The target is a putative ABC transporter ATP-binding protein from the Terrabacteria group.

Target sequence: MQFSYPGADSPVLTGINFEMRPGQTTAVVGSTGSGKTTLVSLIPRLFDVTGGRVLVDGVDVRDIDPDVLWSRVGLVPQKPYLFSGTIASNLRYGRPDATDEQIWQALDTAQASDFVEEMDSTIDAPIAQGGTNVSGGQRQRLSIARALVKRPEIYVFDDAFSALDVATDARLRAALAGQTKDAAVLIVAQRVSTVRQADQIIVLDEGTIVGVGTHTELLDSCQTYREIVESQLSIEEAA

Starting minibinder sequence: MRFEVDELGPREQRIRELEEALRALREALASGKNGFFWLVFTMQDEEGPVEHELPVYGKHQLEFAIEEIELMIAEARQ

A model of the two together, with the target as the first chain:
């Protein structure tokens, strides 16, 4: 596939070709400006490709009923907006008929049940406009829970773990793996520790794929990936 | 479609940006038109101004987003 923003002199993404399967976690890594966020926006059709295609279940997304496409996708942005209301009403943005039990299960998987249990009124606790009465890490976890309660076929996490400490990130990713085993998972991240265990890592550089493989394969085969690892990886971040 | 609202900006500009987004969301809901919306709100966070993002897709999410924007406009007009 290829993509250019309207009016741009050159494409942001060129020659992008990869596949995601149910039960598979695919990670995308790259520096700022590599095209990661642009890639995320093509799946729900915020933009359409300017060349090639994006397929879901073998069908070009431009040919899928948009309501059907959107029901299959759960998108978790890096800096999520939370609504005025409650914890429960915010999760019900993802699934309006979610039961309290489904809400608690999603909170537990997202590693949010502990802090929600400590709040007066628990899942009925108030959320201020924009989520200003909770921390950035709590907003990330509540947004992840929102996606989990939806139970989409495709999860897209756009740097959605960045405000979490290493231990919480590790617990959350472990719990996610168990709860998303029937779904295709895309994780866009800066941090190698977040992507180290992915079934497939896509290394983006200036809008092109420069490496595809597991962590150990890319350490052998991809100079760009080695440079990322060397600049970031701390042995204390293993979880 | 992408809509940006600077909640830290001048009151009249905030209201105009919110009303522009509201109009588009209401039109989509009324027509049954299939649209994907990114709403981006620049708000004060712990480390300064931060863009908060809300993807909106489908009738339920359109209704939720419309109600939130109506609340924002009402508060800005107080």
């Amino acid at each position: 596939m290829q993509f250019s923003y309207p009016g741009a002199d050159s494409p942001v993404l060129t020659g992008i070709n990869f596949e995601m399967r149910p039960g598979q976690t695919t990670a995308v890594v790259g520096s700022t400006g590599s095209g990661k966020t642009t890639l995320v926006s093509l799946i729900p059709r915020l933009f359409d490709v300017t060349g090639g295609r994006v397929l879901v279940d073998g069908v070009d997304v431009r040919d899928i009923d948009p309501d059907v496409l959107w029901s299959r996708v759960g998108l978790v942005p890096q800096k999520p907006y939370l609504f005025s209301g409650t914890i429960a009403s915010n999760l019900r943005y993802g699934r309006p008929d979610a039961t309290d039990e489904q809400i608690w299960q999603a909170l537990d998987t997202a590693q949010a049940s502990d802090f929600v249990e400590e709040m007066d009124s628990t899942i009925d606790a108030p959320i201020a406009q924009g989520g200003t009465n909770v921390s950035g890490g709590q907003r990330q976890r509540l947004s992840i829970a929102r996606a989990l309660v939806k139970r989409p076929e495709i999860y897209v996490f756009d740097d959605a773990f960045s405000a979490l400490d290493v231990a919480t990130d590790a617990r959350l990713r472990a719990a996610l793996a168990g709860q998303t085993k029937d779904a295709a998972v895309l994780i866009v991240a800066q941090r190698v520790s977040t992507v180290r265990q992915a079934d497939q890592i896509i290394v983006l550089d200036e809008g092109t794929i420069v490496g595809v493989g597991t962590h150990t394969e890319l350490l052998d085969s991809c100079q760009t990936y080695r440079e990322i690892v060397e600049s970031q990886l701390s042995i204390e971040e293993a979880a | 479609m992408r809509f940006e609202v600077d909640e830290l900006g001048p009151r009249e500009q905030r209201i105009r940006e919110l009303e522009e987004a509201l109009r588009a969301l209401r039109e989509a809901l009324a027509s049954g038109k299939n649209g994907f919306f990114w709403l981006v709100f620049t708000m004060q966070d712990e480390e300064g101004p931060v863009e908060h993002e809300l993807p909106v897709y489908g009738k339920h999410q359109l209704e939720f987003a419309i109600e939130e924007i109506e609340l924002m406009i009402a508060e800005a007009r107080q």

All structures and binding outcomes here are computed predictions, not measurements.

Is the binder's predicted affinity improved by H52L?

Result: It appears so. On binder strand 3, histidine lies against target Y81 and R139. Leucine keeps Y81, leaves R139 and reaches target K79 and G130, perhaps fitting this loop better than the polar ring does. This mutant becomes the parent sequence, the best design so far, on which changes are made.

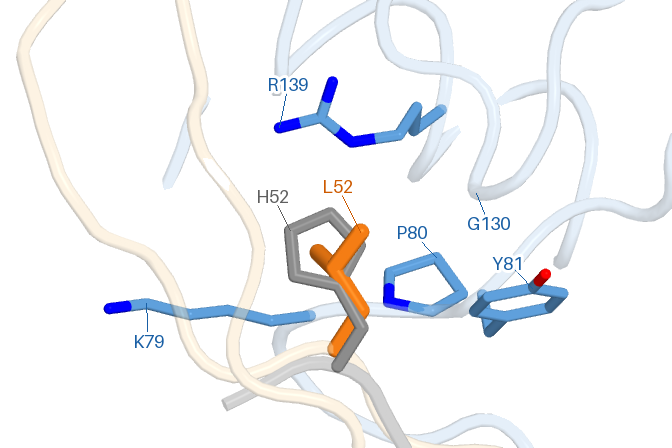
H52L, with the old side chain in gray, the new one in orange, and target K79, P80, Y81, G130 and R139 in blue. Throughout, dashed lines are the polar contacts of just the one model drawn; some don't hold up in repeat predictions, and the text doesn't count them.

Could M43L/L54M weaken the interaction with the target?

Result: Unlikely; predicted binding stays similar. Both strand positions remain hydrophobic and still touch target Y81. Binder residue 43 trades target Q129 for T132, while residue 54 loses target Y93, which gains a hydrogen bond from binder Q61. Neither change is kept.

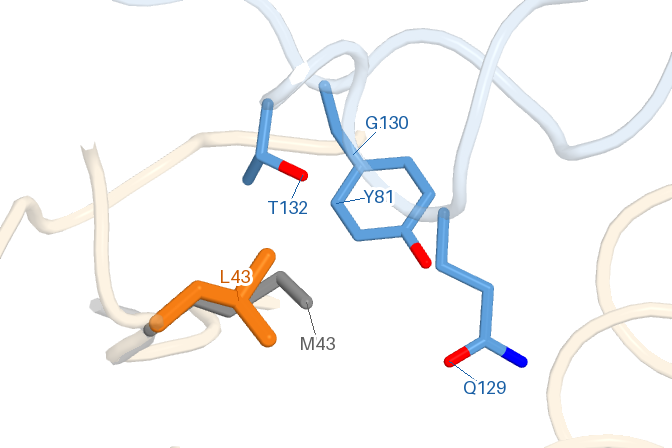
M43L beside target Y81, Q129, G130 and T132.

Does V56Y make the binder stick better?

Result: No, it makes predicted binding worse. On strand 3, valine only grazes target Y93, whereas tyrosine reaches target W70 and hydrogen-bonds to its backbone. However, binder P55 and Y57 lose hydrogen bonds to target Y93 and V73, suggesting that the bulky ring unsettles its neighbors. Valine stays.

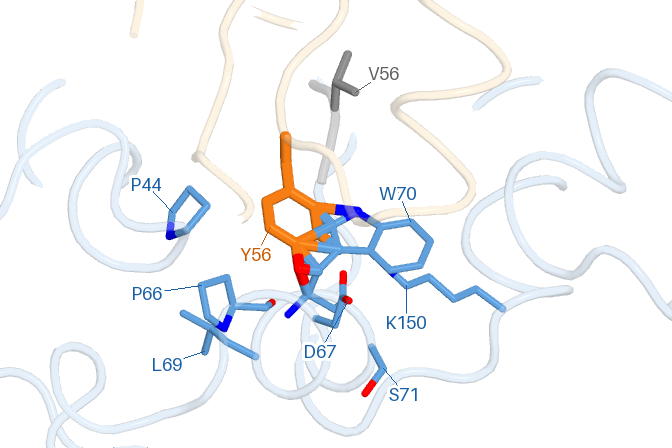
V56Y with nearby target residues, including P66, D67 and W70.

Would G35I/Y57M bind any differently from the parent sequence?

Result: Yes, it is predicted to bind more strongly. Of these two loop positions, 35 hardly touches target W70 before or after. Methionine at 57 stays against W70 but gives up tyrosine's hydrogen bonds to the backbone of target V73 and L75. A flexible nonpolar chain may suit the tryptophan ring, though neither change is tested alone. Both are carried forward.

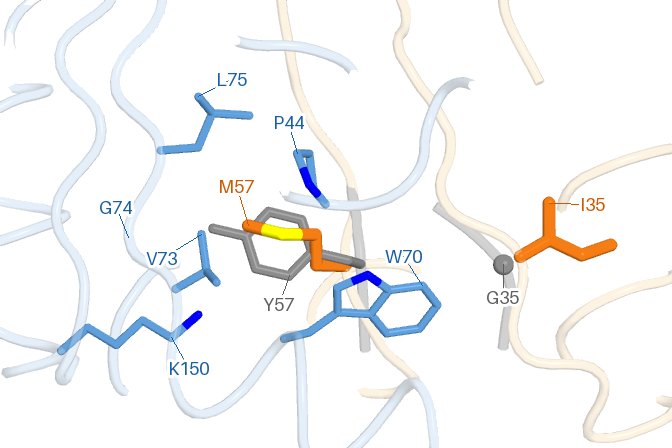
Y57M and G35I, with target residues including W70, V73 and L75.

Should you expect T42I/L52F to leave binding intact, or alter it?

Result: Expect it to stay intact. Residue 42, on strand 2, makes no stable target contact in either form. Phenylalanine at 52 keeps target P80 and Y81 and exchanges K79 and G130 for R139, apparently an even trade. The parent sequence stands.

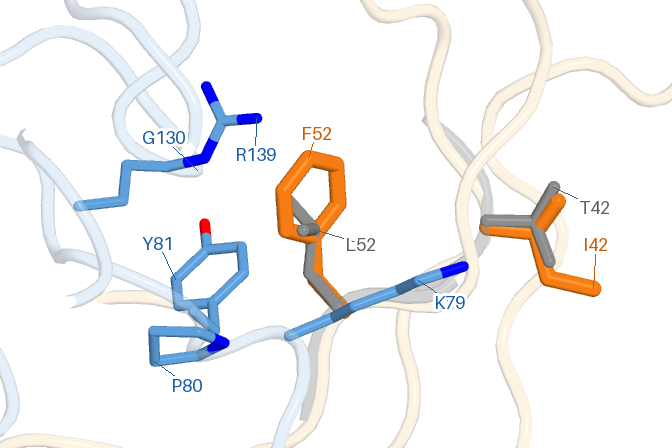
L52F and T42I, with target K79, P80, Y81, G130 and R139.

Does the N34P mutant hold on to the target more tightly?

Result: Seemingly not; its modelled grip stays similar. Proline rests against target P66 and W70 just as asparagine does, so this binder loop seems to tolerate a stiffer residue without profiting from it. Asparagine stays.

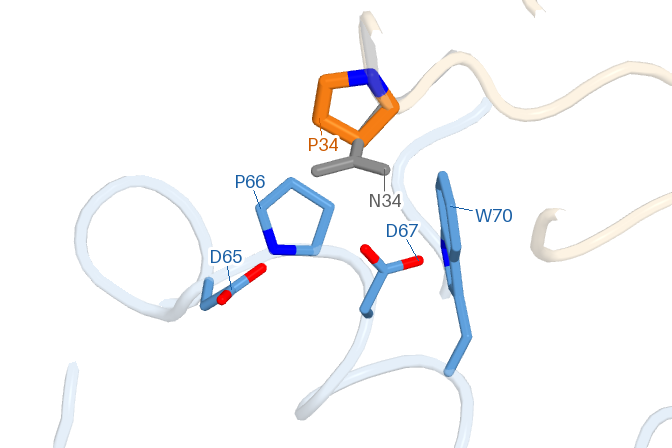
N34P beside target D65, P66, D67 and W70.

Is this binder improved by L52K?

Result: It appears not; predicted binding hardly moves. Lysine keeps target Y81, loses K79 and P80, and hydrogen-bonds to the backbone of G130. That bond may offset the lost packing and the nearby positive charge of target R139. Leucine is retained, though the position evidently accepts a charged residue.

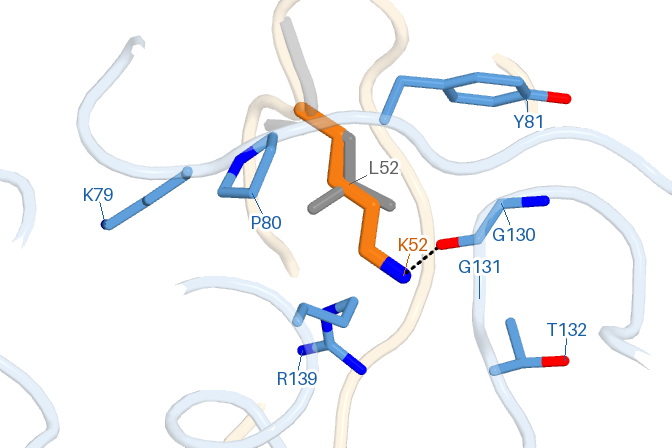
L52K among target residues including Y81, G130 and R139.

Could E75D weaken the interaction?

Result: Unlikely; it is expected to stay similar. Aspartate is one carbon shorter than glutamate, yet it still hydrogen-bonds from binder helix 2 to target Q129. The change is not adopted.

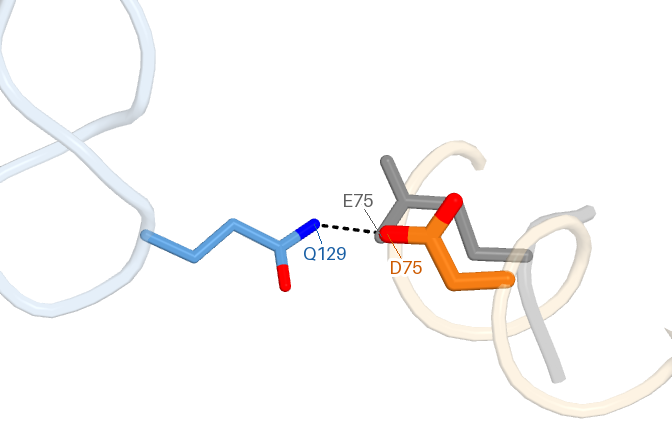
E75D beside target Q129.

Does P55V/M57Y make the binder stick better to the target?

Result: No, computed binding worsens. Valine on strand 3 keeps target L75 and the hydrogen bond to Y93, but loses P77. Tyrosine at 57 stays on target W70 and adds hydrogen bonds to K150 and the V73 backbone. Such bonds may bring little, since polar groups must shed water to form them, but either change could be responsible. Both are dropped.

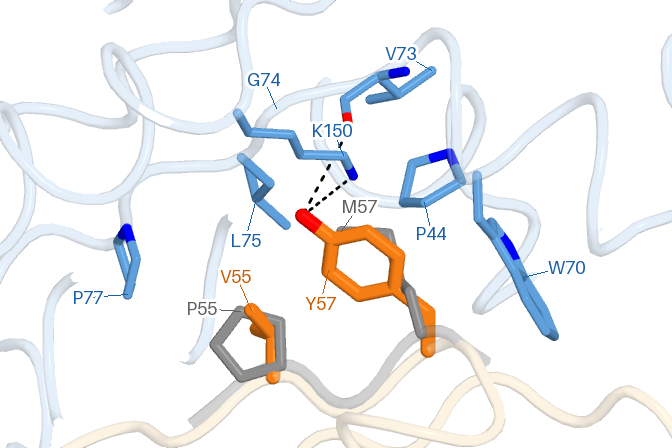
M57Y and P55V, with target residues including W70, V73, L75, P77 and K150.

Would E51L/M57E bind any differently from the parent sequence?

Result: Yes, more weakly in the prediction. Residue 51, on strand 3, only brushes target K79 either way. Glutamate at 57 forms a salt bridge with target K150 while still lying against W70. Placing a charge by that ring may cost more than the bridge returns, although E51L could contribute. Neither is kept.

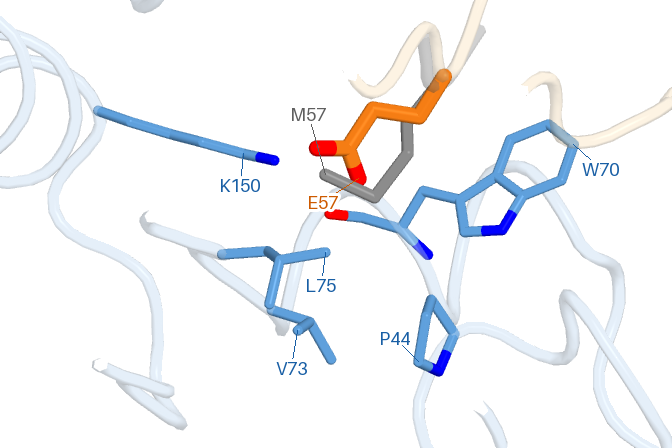
M57E with target P44, W70, V73, L75 and K150.

Should you expect F36R/L52F to preserve binding, or shift it?

Result: Expect a shift for the worse. Binder F36 sits on a nonpolar patch of target P44, L46 and W70. Arginine loses the first two and hydrogen-bonds to the backbone of target R45, bringing like charges together. L52F makes the same contacts as when it was tolerated earlier, so F36R is the likelier cause. The parent sequence stands.

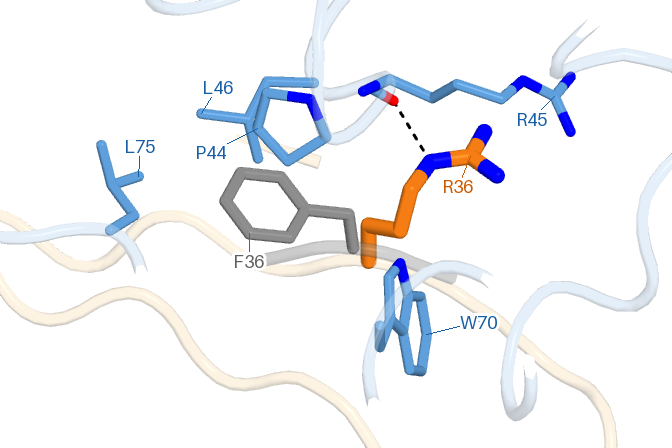
F36R beside target P44, R45, L46, W70 and L75.

Does the F41Y/A65R mutant hold on more tightly?

Result: Seemingly not; its predicted grip loosens greatly. In the parent sequence, F41 on strand 2 touches target Y81, and A65 on helix 2 scarcely meets target F83. The mutant cannot be placed reliably on the target, so contacts cannot explain the loss or assign it to either change. Both are discarded.

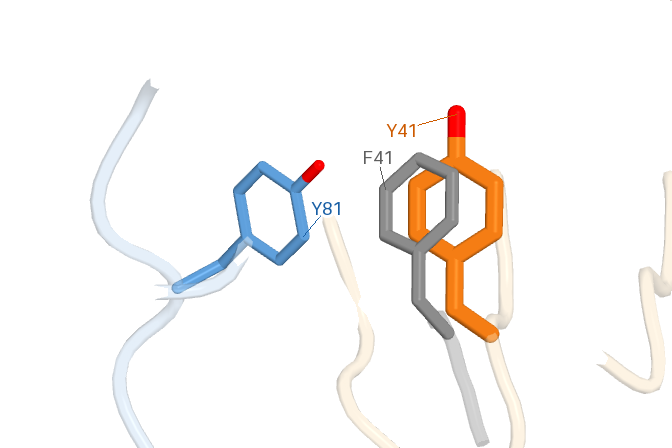
F41Y shown with target Y81.

Is this binder improved by E53R/V56Y?

Result: It appears not; predicted binding worsens sharply. Arginine on strand 3 preserves the backbone hydrogen bonds with target K79 and Y81 but loses P77. Binder V50 and L52 also lose target K79 and P80, respectively, while Y56 again reaches target W70. V56Y alone did less harm in an earlier parent sequence, hinting that E53R adds to the damage. Neither is kept.

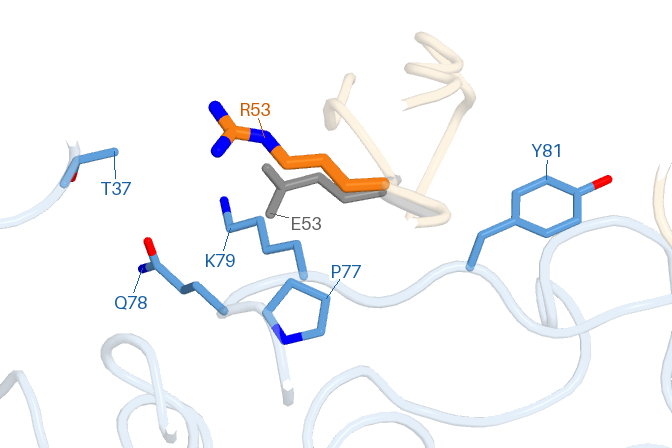
E53R with target T37, P77, Q78, K79 and Y81.

Could F36Y/F64Y weaken the interaction with the target?

Result: Unlikely; modelled binding is about the same. Both rings keep their partners. Binder Y36 also touches target R45, and Y64 on helix 2 reaches target S89 and hydrogen-bonds to its backbone. The hydroxyls seem to fit without adding much, and the parent sequence stands.

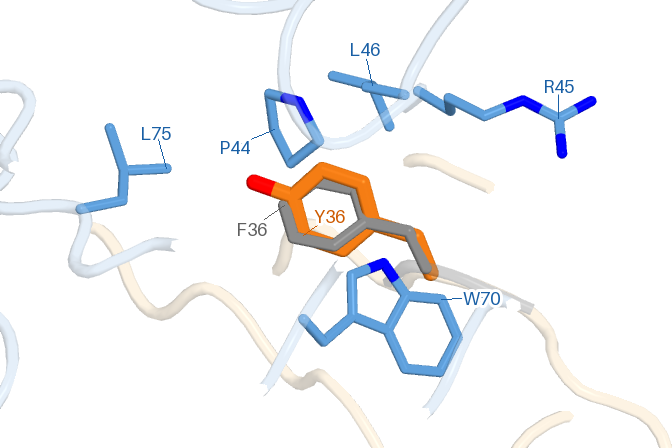
F36Y beside target P44, R45, L46, W70 and L75.

Does M1V/E68T make the binder stick better?

Result: No, it is predicted to bind worse. Residue 1 barely reaches target L46 in either form. Binder E68, on helix 2, hydrogen-bonds to target Y81 and to both the side chain and backbone of S84. The shorter threonine still touches target Y81 and F83 but loses those bonds, and binder E75 lets go of target Q129. This probably explains the decline, though E68T is not tested alone. Both changes are dropped.

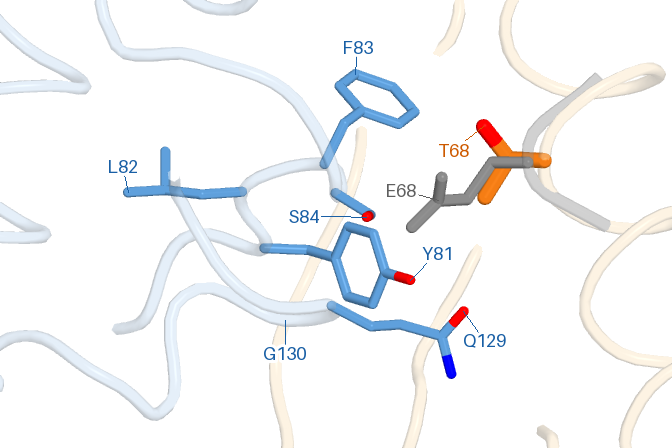
E68T with target residues including Y81, F83, S84 and Q129.

Would F36E/P55I bind any differently from the parent sequence?

Result: No, essentially no differently in the prediction. Glutamate at 36 keeps target L46 and W70 and trades P44 for R45, whose positive charge may suit it better than it suits arginine. Isoleucine at 55 loses target P77, as valine did, so that contact seems dispensable. Neither is adopted.

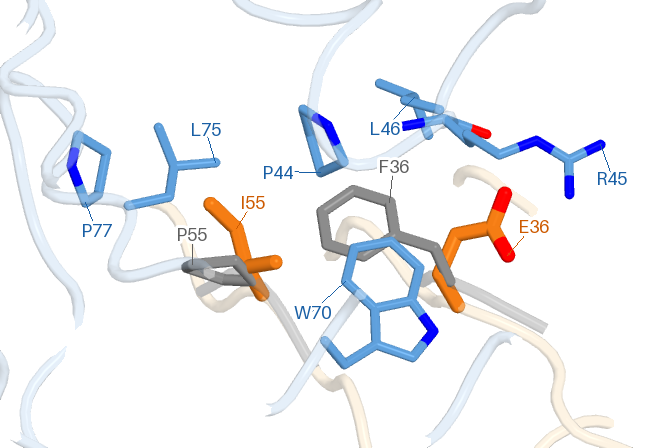
F36E and P55I with target P44, R45, L46, W70, L75 and P77.

Should you expect W38L/F64V to leave binding intact, or alter it?

Result: Expect it to improve. Leucine on strand 2 keeps target L46 but loses L75, while valine on helix 2 retains target F83 and Y93. Smaller nonpolar side chains may let the surfaces settle together, but the contacts do not explain the gain, and neither change is isolated. Both enter the parent sequence.

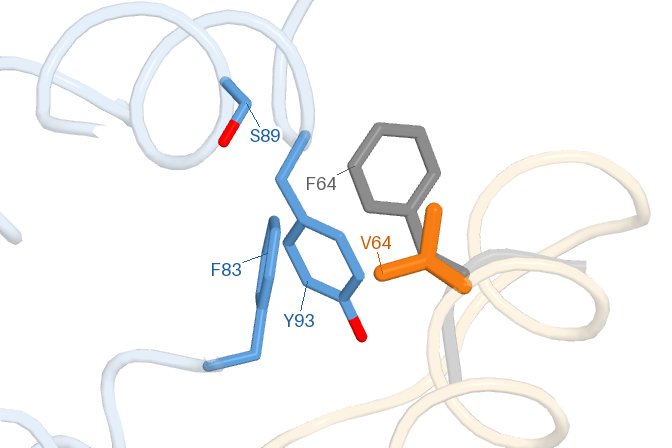
F64V beside target F83, S89 and Y93.

Does the Q44T mutant hold on to the target more tightly?

Result: Seemingly not; its computed grip stays similar. Either residue on strand 2 only skims target T132. Binder D45 and E46 add contacts with target R139, S135 and G136, to no evident benefit. Glutamine stays.

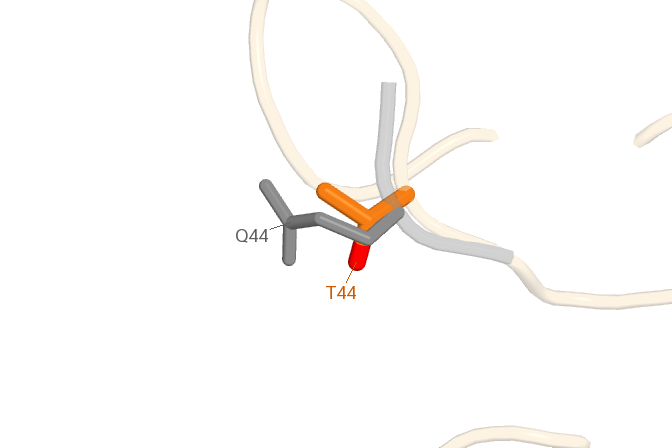
Q44T, with no target residue close enough to be drawn.

The best design overall is H52L/G35I/Y57M/W38L/F64V. It is predicted to bind far better than the start, with a confidently modelled interface.

Final sequence: MRFEVDELGPREQRIRELEEALRALREALASGKNIFFLLVFTMQDEEGPVELELPVMGKHQLEVAIEEIELMIAEARQ

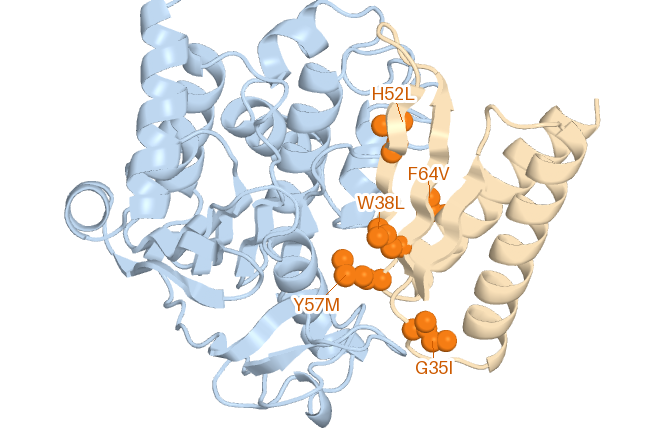
The final complex, with the target in pale blue, the binder in pale orange and the side chains that differ from the start as orange spheres.

The predictions favor a binder that surrounds target Y81. Binder residue 53 pairs its backbone with target K79 and Y81, while hydrophobic side chains at 41, 43, 52 and 54 gather around the ring. At 52, leucine is preferred to histidine, with lysine and apparently phenylalanine doing about as well as leucine. Binder E68 appears valuable for its hydrogen bonds to target Y81 and S84, whereas either acid serves at 75. Binder D45 pairs with target R139, and binder H60 and Q61 meet target Y93, though none of these three is varied.

Along target L46, W70, F83 and Y93, the favored binder residues are nonpolar and moderate in size: M57 in company with I35, and L38 together with V64. The predictions argue against tyrosine at 56 and, less certainly because the changes come in pairs, against arginine at 36 or 53, tyrosine or glutamate at 57, threonine at 68, and the F41Y/A65R combination. An extra hydrogen bond or salt bridge is not in itself a reason to expect tighter binding to this target.